The starting design was an 81-residue minibinder with three helices, lying against a largely helical face of a DUF2867 domain-containing protein from Gammaproteobacteria. All structures and binding effects here were computed rather than measured, and may be mistaken.

Starting design: STREEMIVLMALLAVLQFALGFPQLILENPGAHSEEERRKARERKRILERAIEAVVRELQRLAVQEAEENGGSGDFEENFE

Target: MPVATSVPVDSLLASYQASGAFTDCYTLTVPGAITLPVWIEAFYTSRLFKVERGLIGLLMGMPASDALARQLALGELLHFSAWQVSARRPQEIVLAVGRTRSWLSVQPLPSNPPATRLFFGSAVVPLQPSGKLGVGFQALTGFHRLYSRCLLASAAQRLTAITAG

A model of the two together, with the target as the first chain:
């Protein structure tokens, strides 16, 4: 199951953390040599993200499709739905909208048979670490963590369909 | 099921928080926007905040219901996995 982890020190996400942004990071290890394009496609075509995509399309008029997610994964698009590609490296990507960032990354593990550590994280810029959150904010934070873990798990399940065959 | 309803509502919550970012960006950038744009942004912000509060209340209610359906003492987050 996906678990919270510290932001990897050399990641694009770490630069947001260093600048004082709110950040969080979740990880899950899966069998196989998973590349970043495959991971991006899995995330944005997963069942749970399709619910989110549908709601964004219905409520905000910014639709997306599996074909567009594939093009994003291949590096053929600079935007997807309301998100803009803010940065991309061979093993990580940051998508931005307003003050929020979504980060996806893969880390090959030196194992036999091969395995890959998958990452999903977020940043909110220019949020500074601040004082106390109220009780309502605690509930909001708890649901955010749960949803982020659900998104990562849904994306990992999608990998089976993409890589089978 | 209660779990499936909660997942859908959490997706809705995520989309509402996402949508909230647009009026917030307008209000945080006063020199780039007209007074009317700022007024509309404040109203949109208020509507979205009320919607977020309502969704959180429903999620909290469903969380209690889920705990009751699954024996009342399990780790709530573990039950979603």
């Amino acid at each position: 199951m996906p678990v919270a982890t510290s932001v990897p020190v050399d990641s694009l996400l770490a630069s947001y953390q260093a600048s004082g942004a709110f950040t969080d990071c979740y990880t899950l290890t899966v069998p196989g040599a998973i590349t970043l394009p495959v991971w991006i496609e899995a995330f944005y075509t997963s069942r749970l993200f399709k619910v989110e995509r549908g709601l964004i399309g219905l409520l905000m008029g910014m639709p997306a499709s599996d074909a567009l997610a594939r093009q994003l994964a291949l590096g053929e698009l600079l935007h997807f739905s309301a998100w803009q590609v803010s940065a991309r490296r061979p093993q990580e990507i940051v998508l931005a909208v307003g003050r929020t960032r979504s980060w996806l990354s893969v880390q090959p593990l030196p194992s036999n048979p091969p395995a890959t550590r998958l990452f999903f994280g977020s940043a909110v810029v220019p949020l500074q670490p601040s004082g106390k959150l109220g009780v309502g904010f605690q509930a909001l934070t708890g649901f955010h963590r749960l949803y982020s873990r659900c998104l990562l798990a849904s994306a990992a399940q999608r990998l089976t369909a993409i890589t089978a065959g | 099921s209660t779990r499936e309803e909660m997942i859908v509502l959490m997706a809705l919550l995520a989309v509402l928080q996402f949508a909230l970012g647009f009026p917030q960006l307008i209000l945080e950038n006063p020199g780039a926007h007209s007074e009317e744009e700022r007024r509309k942004a404040r109203e949109r912000k208020r509507i979205l905040e009320r919607a977020i509060e309502a969704v959180v209340r429903e999620l909290q209610r469903l969380a209690v219901q889920e705990a009751e359906e699954n024996g009342g003492s399990g780790d709530f987050e573990e039950n979603f996995e």

The binder's first helix made most of the contacts, setting Met10, Ala11, Val15 and Phe18 against mainly hydrophobic target residues. Its second helix met target Phe143, and its third lay against target Leu146, Arg149 and Cys150. Every substitution was in the binder, and each mutant was built on and compared with the best design so far.

The first mutant, with aspartate in place of Leu25 and isoleucine in place of Glu77, left predicted binding about the same and was not kept. Packing against target Arg99 and a salt bridge to target Arg149 disappeared. New contacts, from binder Asn79 to target Arg149 and binder Phe80 to target Gly142, may have compensated.

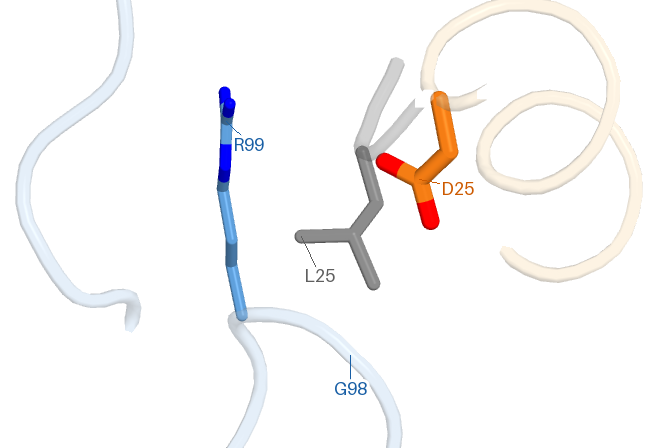
Aspartate (orange) in place of Leu25 (gray), with target Gly98 and Arg99 in blue. Dashes in these pictures mark polar contacts in a single prediction; a bond that most other predictions lack is treated as absent in the text.

Isoleucine in place of Val15, with tyrosine in place of Glu28, was predicted to weaken binding greatly. The valine had rested against target Glu52, Leu55 and Ile56, and the glutamate had formed a salt bridge with target Arg99. The mutant could not be placed reliably, so its contacts offered no explanation.

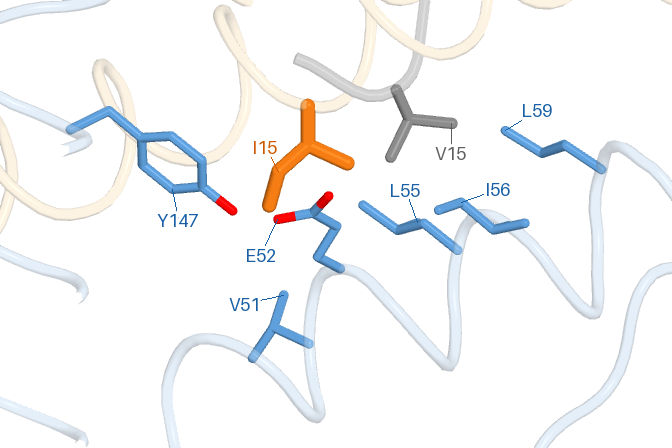
Isoleucine in place of Val15, with target Glu52, Leu55 and Ile56.

With phenylalanine in place of Leu59 and arginine in place of Phe80, predicted binding was weaker. Binder position 59 left target Phe143 and only grazed target Leu146, while the arginine kept none of the old ring's packing against target Leu146 and Cys150. Either loss of hydrophobic contact could have been responsible.

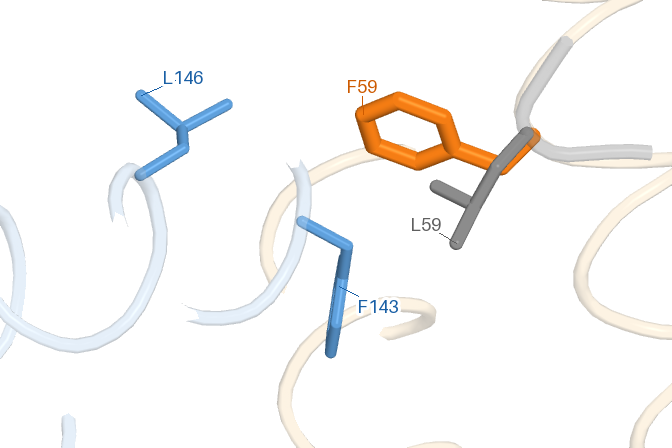
Phenylalanine in place of binder Leu59, with target Phe143 and Leu146.

Phenylalanine in place of Val15, on its own, was predicted to be very harmful. No dependable binding arrangement emerged. The space that valine occupied against the target helix bearing Leu55 and Ile56 was probably too tight for an aromatic ring.

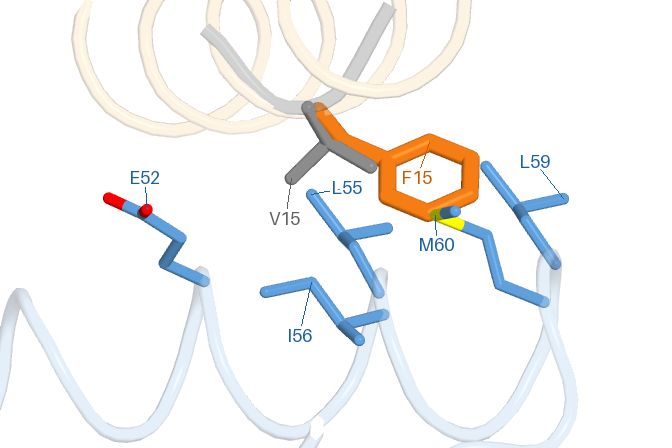
Phenylalanine in place of Val15, laid onto the earlier design's pose, with target Glu52, Leu55 and Ile56.

A mutant carrying glutamate in place of Leu25 and tryptophan in place of Leu59 was inferior by the score. Despite its complementary charge, the glutamate hardly reached target Arg99, where leucine had packed. The tryptophan lay against target Leu146 instead of Phe143, and that target ring exchanged binder Gln60 for binder Leu13 as a neighbor.

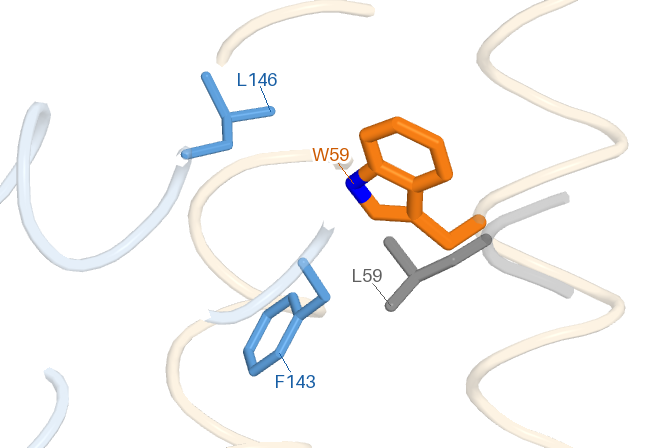
Tryptophan in place of binder Leu59, with target Phe143 and Leu146.

Tyrosine in place of Gln60 was predicted to be harmless, but was not carried forward. It preserved the contact with target Phe143 and added one with target Ala139, so covering more surface here brought no evident benefit.

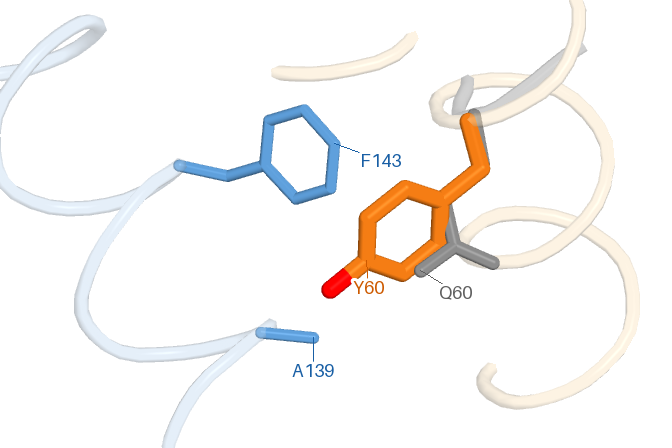
Tyrosine in place of Gln60, with target Ala139 and Phe143.

Tryptophan in place of Ala11, together with isoleucine in place of Gln17, made predicted binding far weaker. The original residues had touched target Tyr147 and Leu140, respectively, and the mutant's position was uncertain. Replacing a methyl group with a bulky indole plausibly caused crowding, although neither substitution was tested alone.

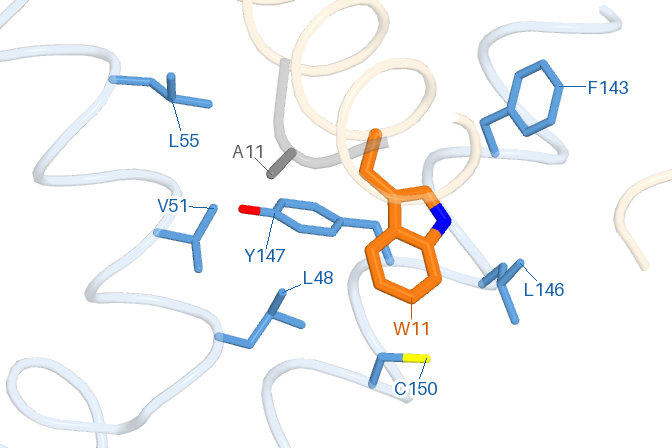
Tryptophan in place of Ala11, with target Leu48, Val51 and Tyr147.

The mutant with alanine in place of Phe18 and leucine in place of Glu28 was predicted to bind much more weakly. It gave no trustworthy complex. The substitutions removed both a ring that had met target Met60, Ala82 and Val97 and the charge paired with target Arg99. An unfilled hydrophobic space was a likely cause, but the two effects could not be separated.

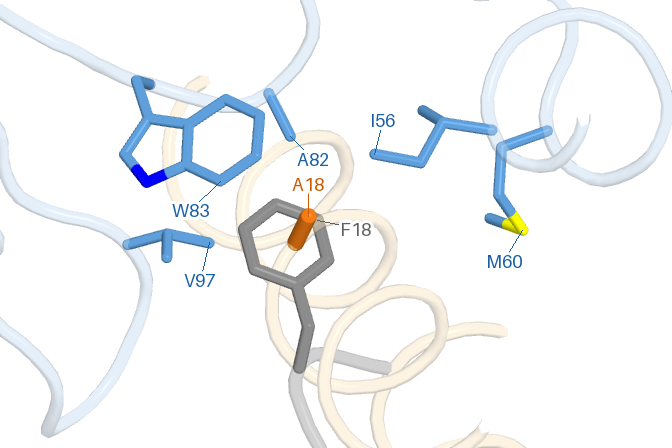
Alanine in place of Phe18, with target Met60, Ala82 and Val97.

Tyrosine in place of Leu59 was predicted to weaken binding. Like leucine, it packed against target Phe143, but that residue lost binder Gln60 and gained binder Leu13. The same exchange accompanied all three aromatic replacements at binder position 59, suggesting that a ring there disturbed how the two helices fitted around target Phe143.

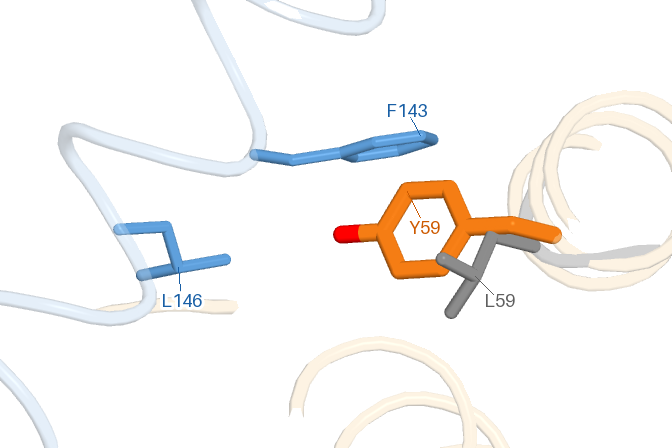
Tyrosine in place of binder Leu59, with target Phe143 and Leu146.

Isoleucine in place of Val15, now with lysine in place of Glu81, was inferior by the score. The isoleucine retained valine's partners, but binder Ala19 and Phe22 came away from target Met60, as though the extra methyl group had propped up the helix. The lysine, which lost glutamate's faint contact with target Met1, may also have contributed.

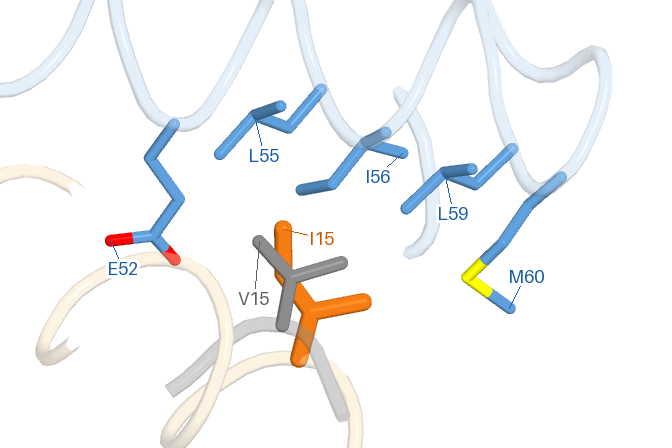
Isoleucine in place of Val15, with target Leu55, Ile56 and Met60.

Isoleucine in place of Val56 and arginine in place of Glu81 made little difference to predicted binding, so the starting design remained the best so far. The isoleucine settled against target Leu140, which valine had only brushed. The arginine, like the glutamate, scarcely reached target Met1.

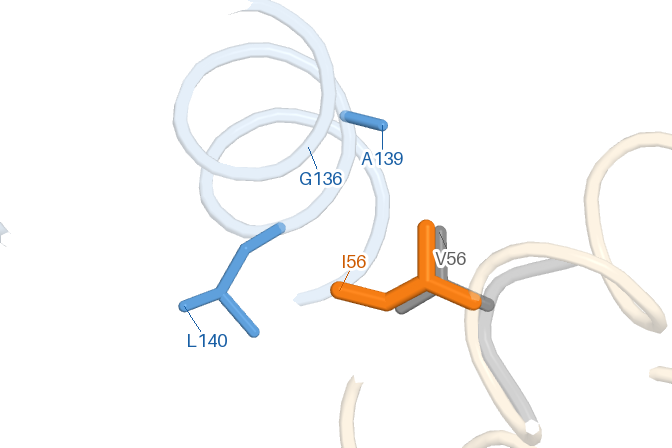
Isoleucine in place of Val56, with target Gly136, Ala139 and Leu140.

Leucine in place of Glu81 was predicted to strengthen binding, and this mutant became the best design so far. Where the terminal glutamate had merely skimmed target Met1, leucine packed against target Met1, Arg149 and Cys150. It probably suited a patch formed by two sulfur-containing side chains and the arginine's hydrocarbon stem, which none of the charged residues tried there had engaged. Elsewhere, the binder's second helix gained contacts with target Leu133 and Val135, while binder Phe76 left target Leu146.

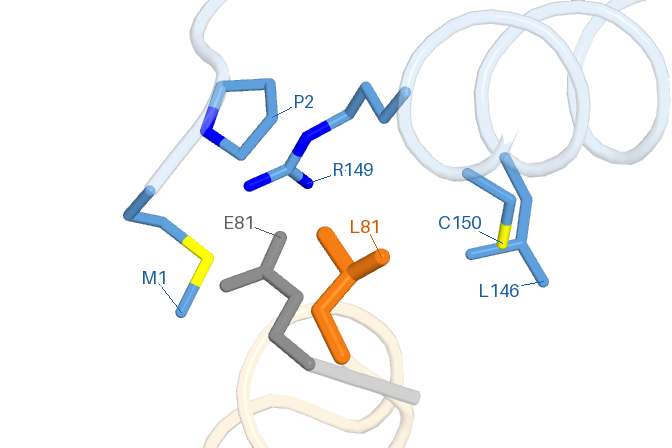
Leucine in place of Glu81, with target Met1, Arg149 and Cys150.

On that background, a mutant with leucine in place of Ile7 and alanine in place of Glu28 was predicted to bind more tightly, and both substitutions were kept. Leucine, which branches farther from the backbone, held on to target Leu48 and also reached target Cys150. Alanine traded the salt bridge with target Arg99 for nonpolar contact with target Leu127. Binder Ala11, Val15 and Phe18 also changed some partners, so the first helix may have seated better, though neither substitution could be credited alone.

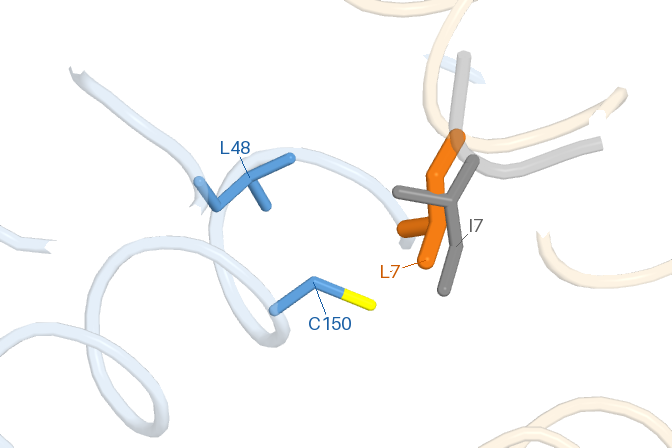
Leucine in place of Ile7, with target Leu48 and Cys150.

Valine in place of Leu13 was about level by the score and was set aside. The shorter side chain nearly lost contact with target Leu140, but binder Gln17 packed there instead, perhaps making up the difference.

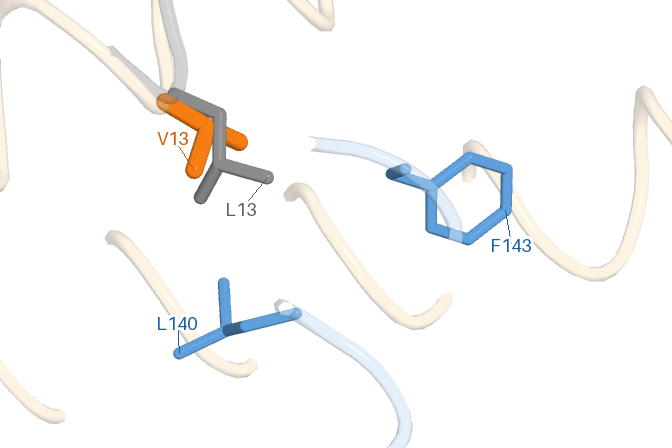
Valine in place of Leu13, with target Leu140 and Phe143.

With methionine in place of Gln60, predicted binding was essentially unchanged, and glutamine was retained. Both side chains lay against target Phe143, as tyrosine had, suggesting a position tolerant of varied chemistry.

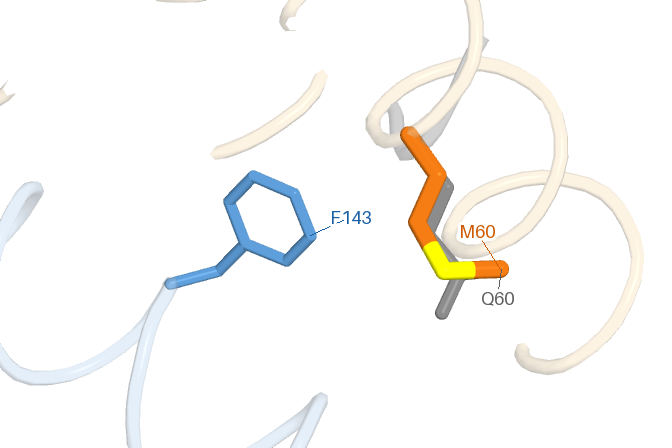
Methionine in place of Gln60, with target Phe143.

Tryptophan in place of Met10 was predicted to weaken binding severely. The flexible methionine had fitted among target Phe143, Leu146 and Tyr147, whereas the mutant had no reliable placement. A large, rigid indole probably could not adapt to that space.

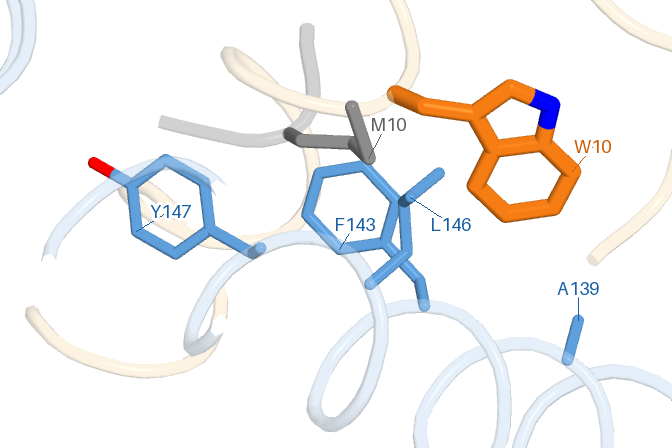
Tryptophan in place of Met10, with target Phe143, Leu146 and Tyr147.

The best design overall carried leucine in place of Ile7, alanine in place of Glu28 and leucine in place of Glu81. It was far superior to the start by the score, and its interface was modelled with confidence.

Final design: STREEMLVLMALLAVLQFALGFPQLILANPGAHSEEERRKARERKRILERAIEAVVRELQRLAVQEAEENGGSGDFEENFL

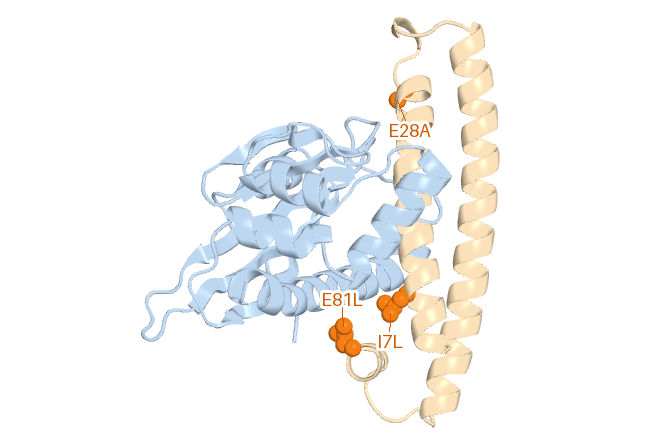
The whole final complex, with the target pale blue, the binder pale orange, and binder Leu7, Ala28 and Leu81 as orange spheres.

Taken together, the predictions favored a closely fitted hydrophobic face on the binder's first helix. That meant a flexible Met10 among target Phe143, Leu146 and Tyr147, a small Ala11 against target Tyr147, a compact Val15 beside target Leu55 and Ile56, and an aromatic Phe18 near target Trp83 and Val97. They also favored leucine at binder position 59 against target Phe143, nonpolar Leu7, Phe80 and Leu81 around target Cys150, and Ala28 beside target Leu127. Support for binder positions 7, 11, 18, 28 and 80 came only from paired substitutions and was less certain.

Binder positions 13, 56 and 60 tolerated the replacements tried, and the salt bridges from binder Glu28 and Glu77 appeared dispensable. The predictions argued chiefly against added bulk at binder positions 10, 11 and 15, aromatic rings at position 59 and, more tentatively, removing the rings at positions 18 and 80.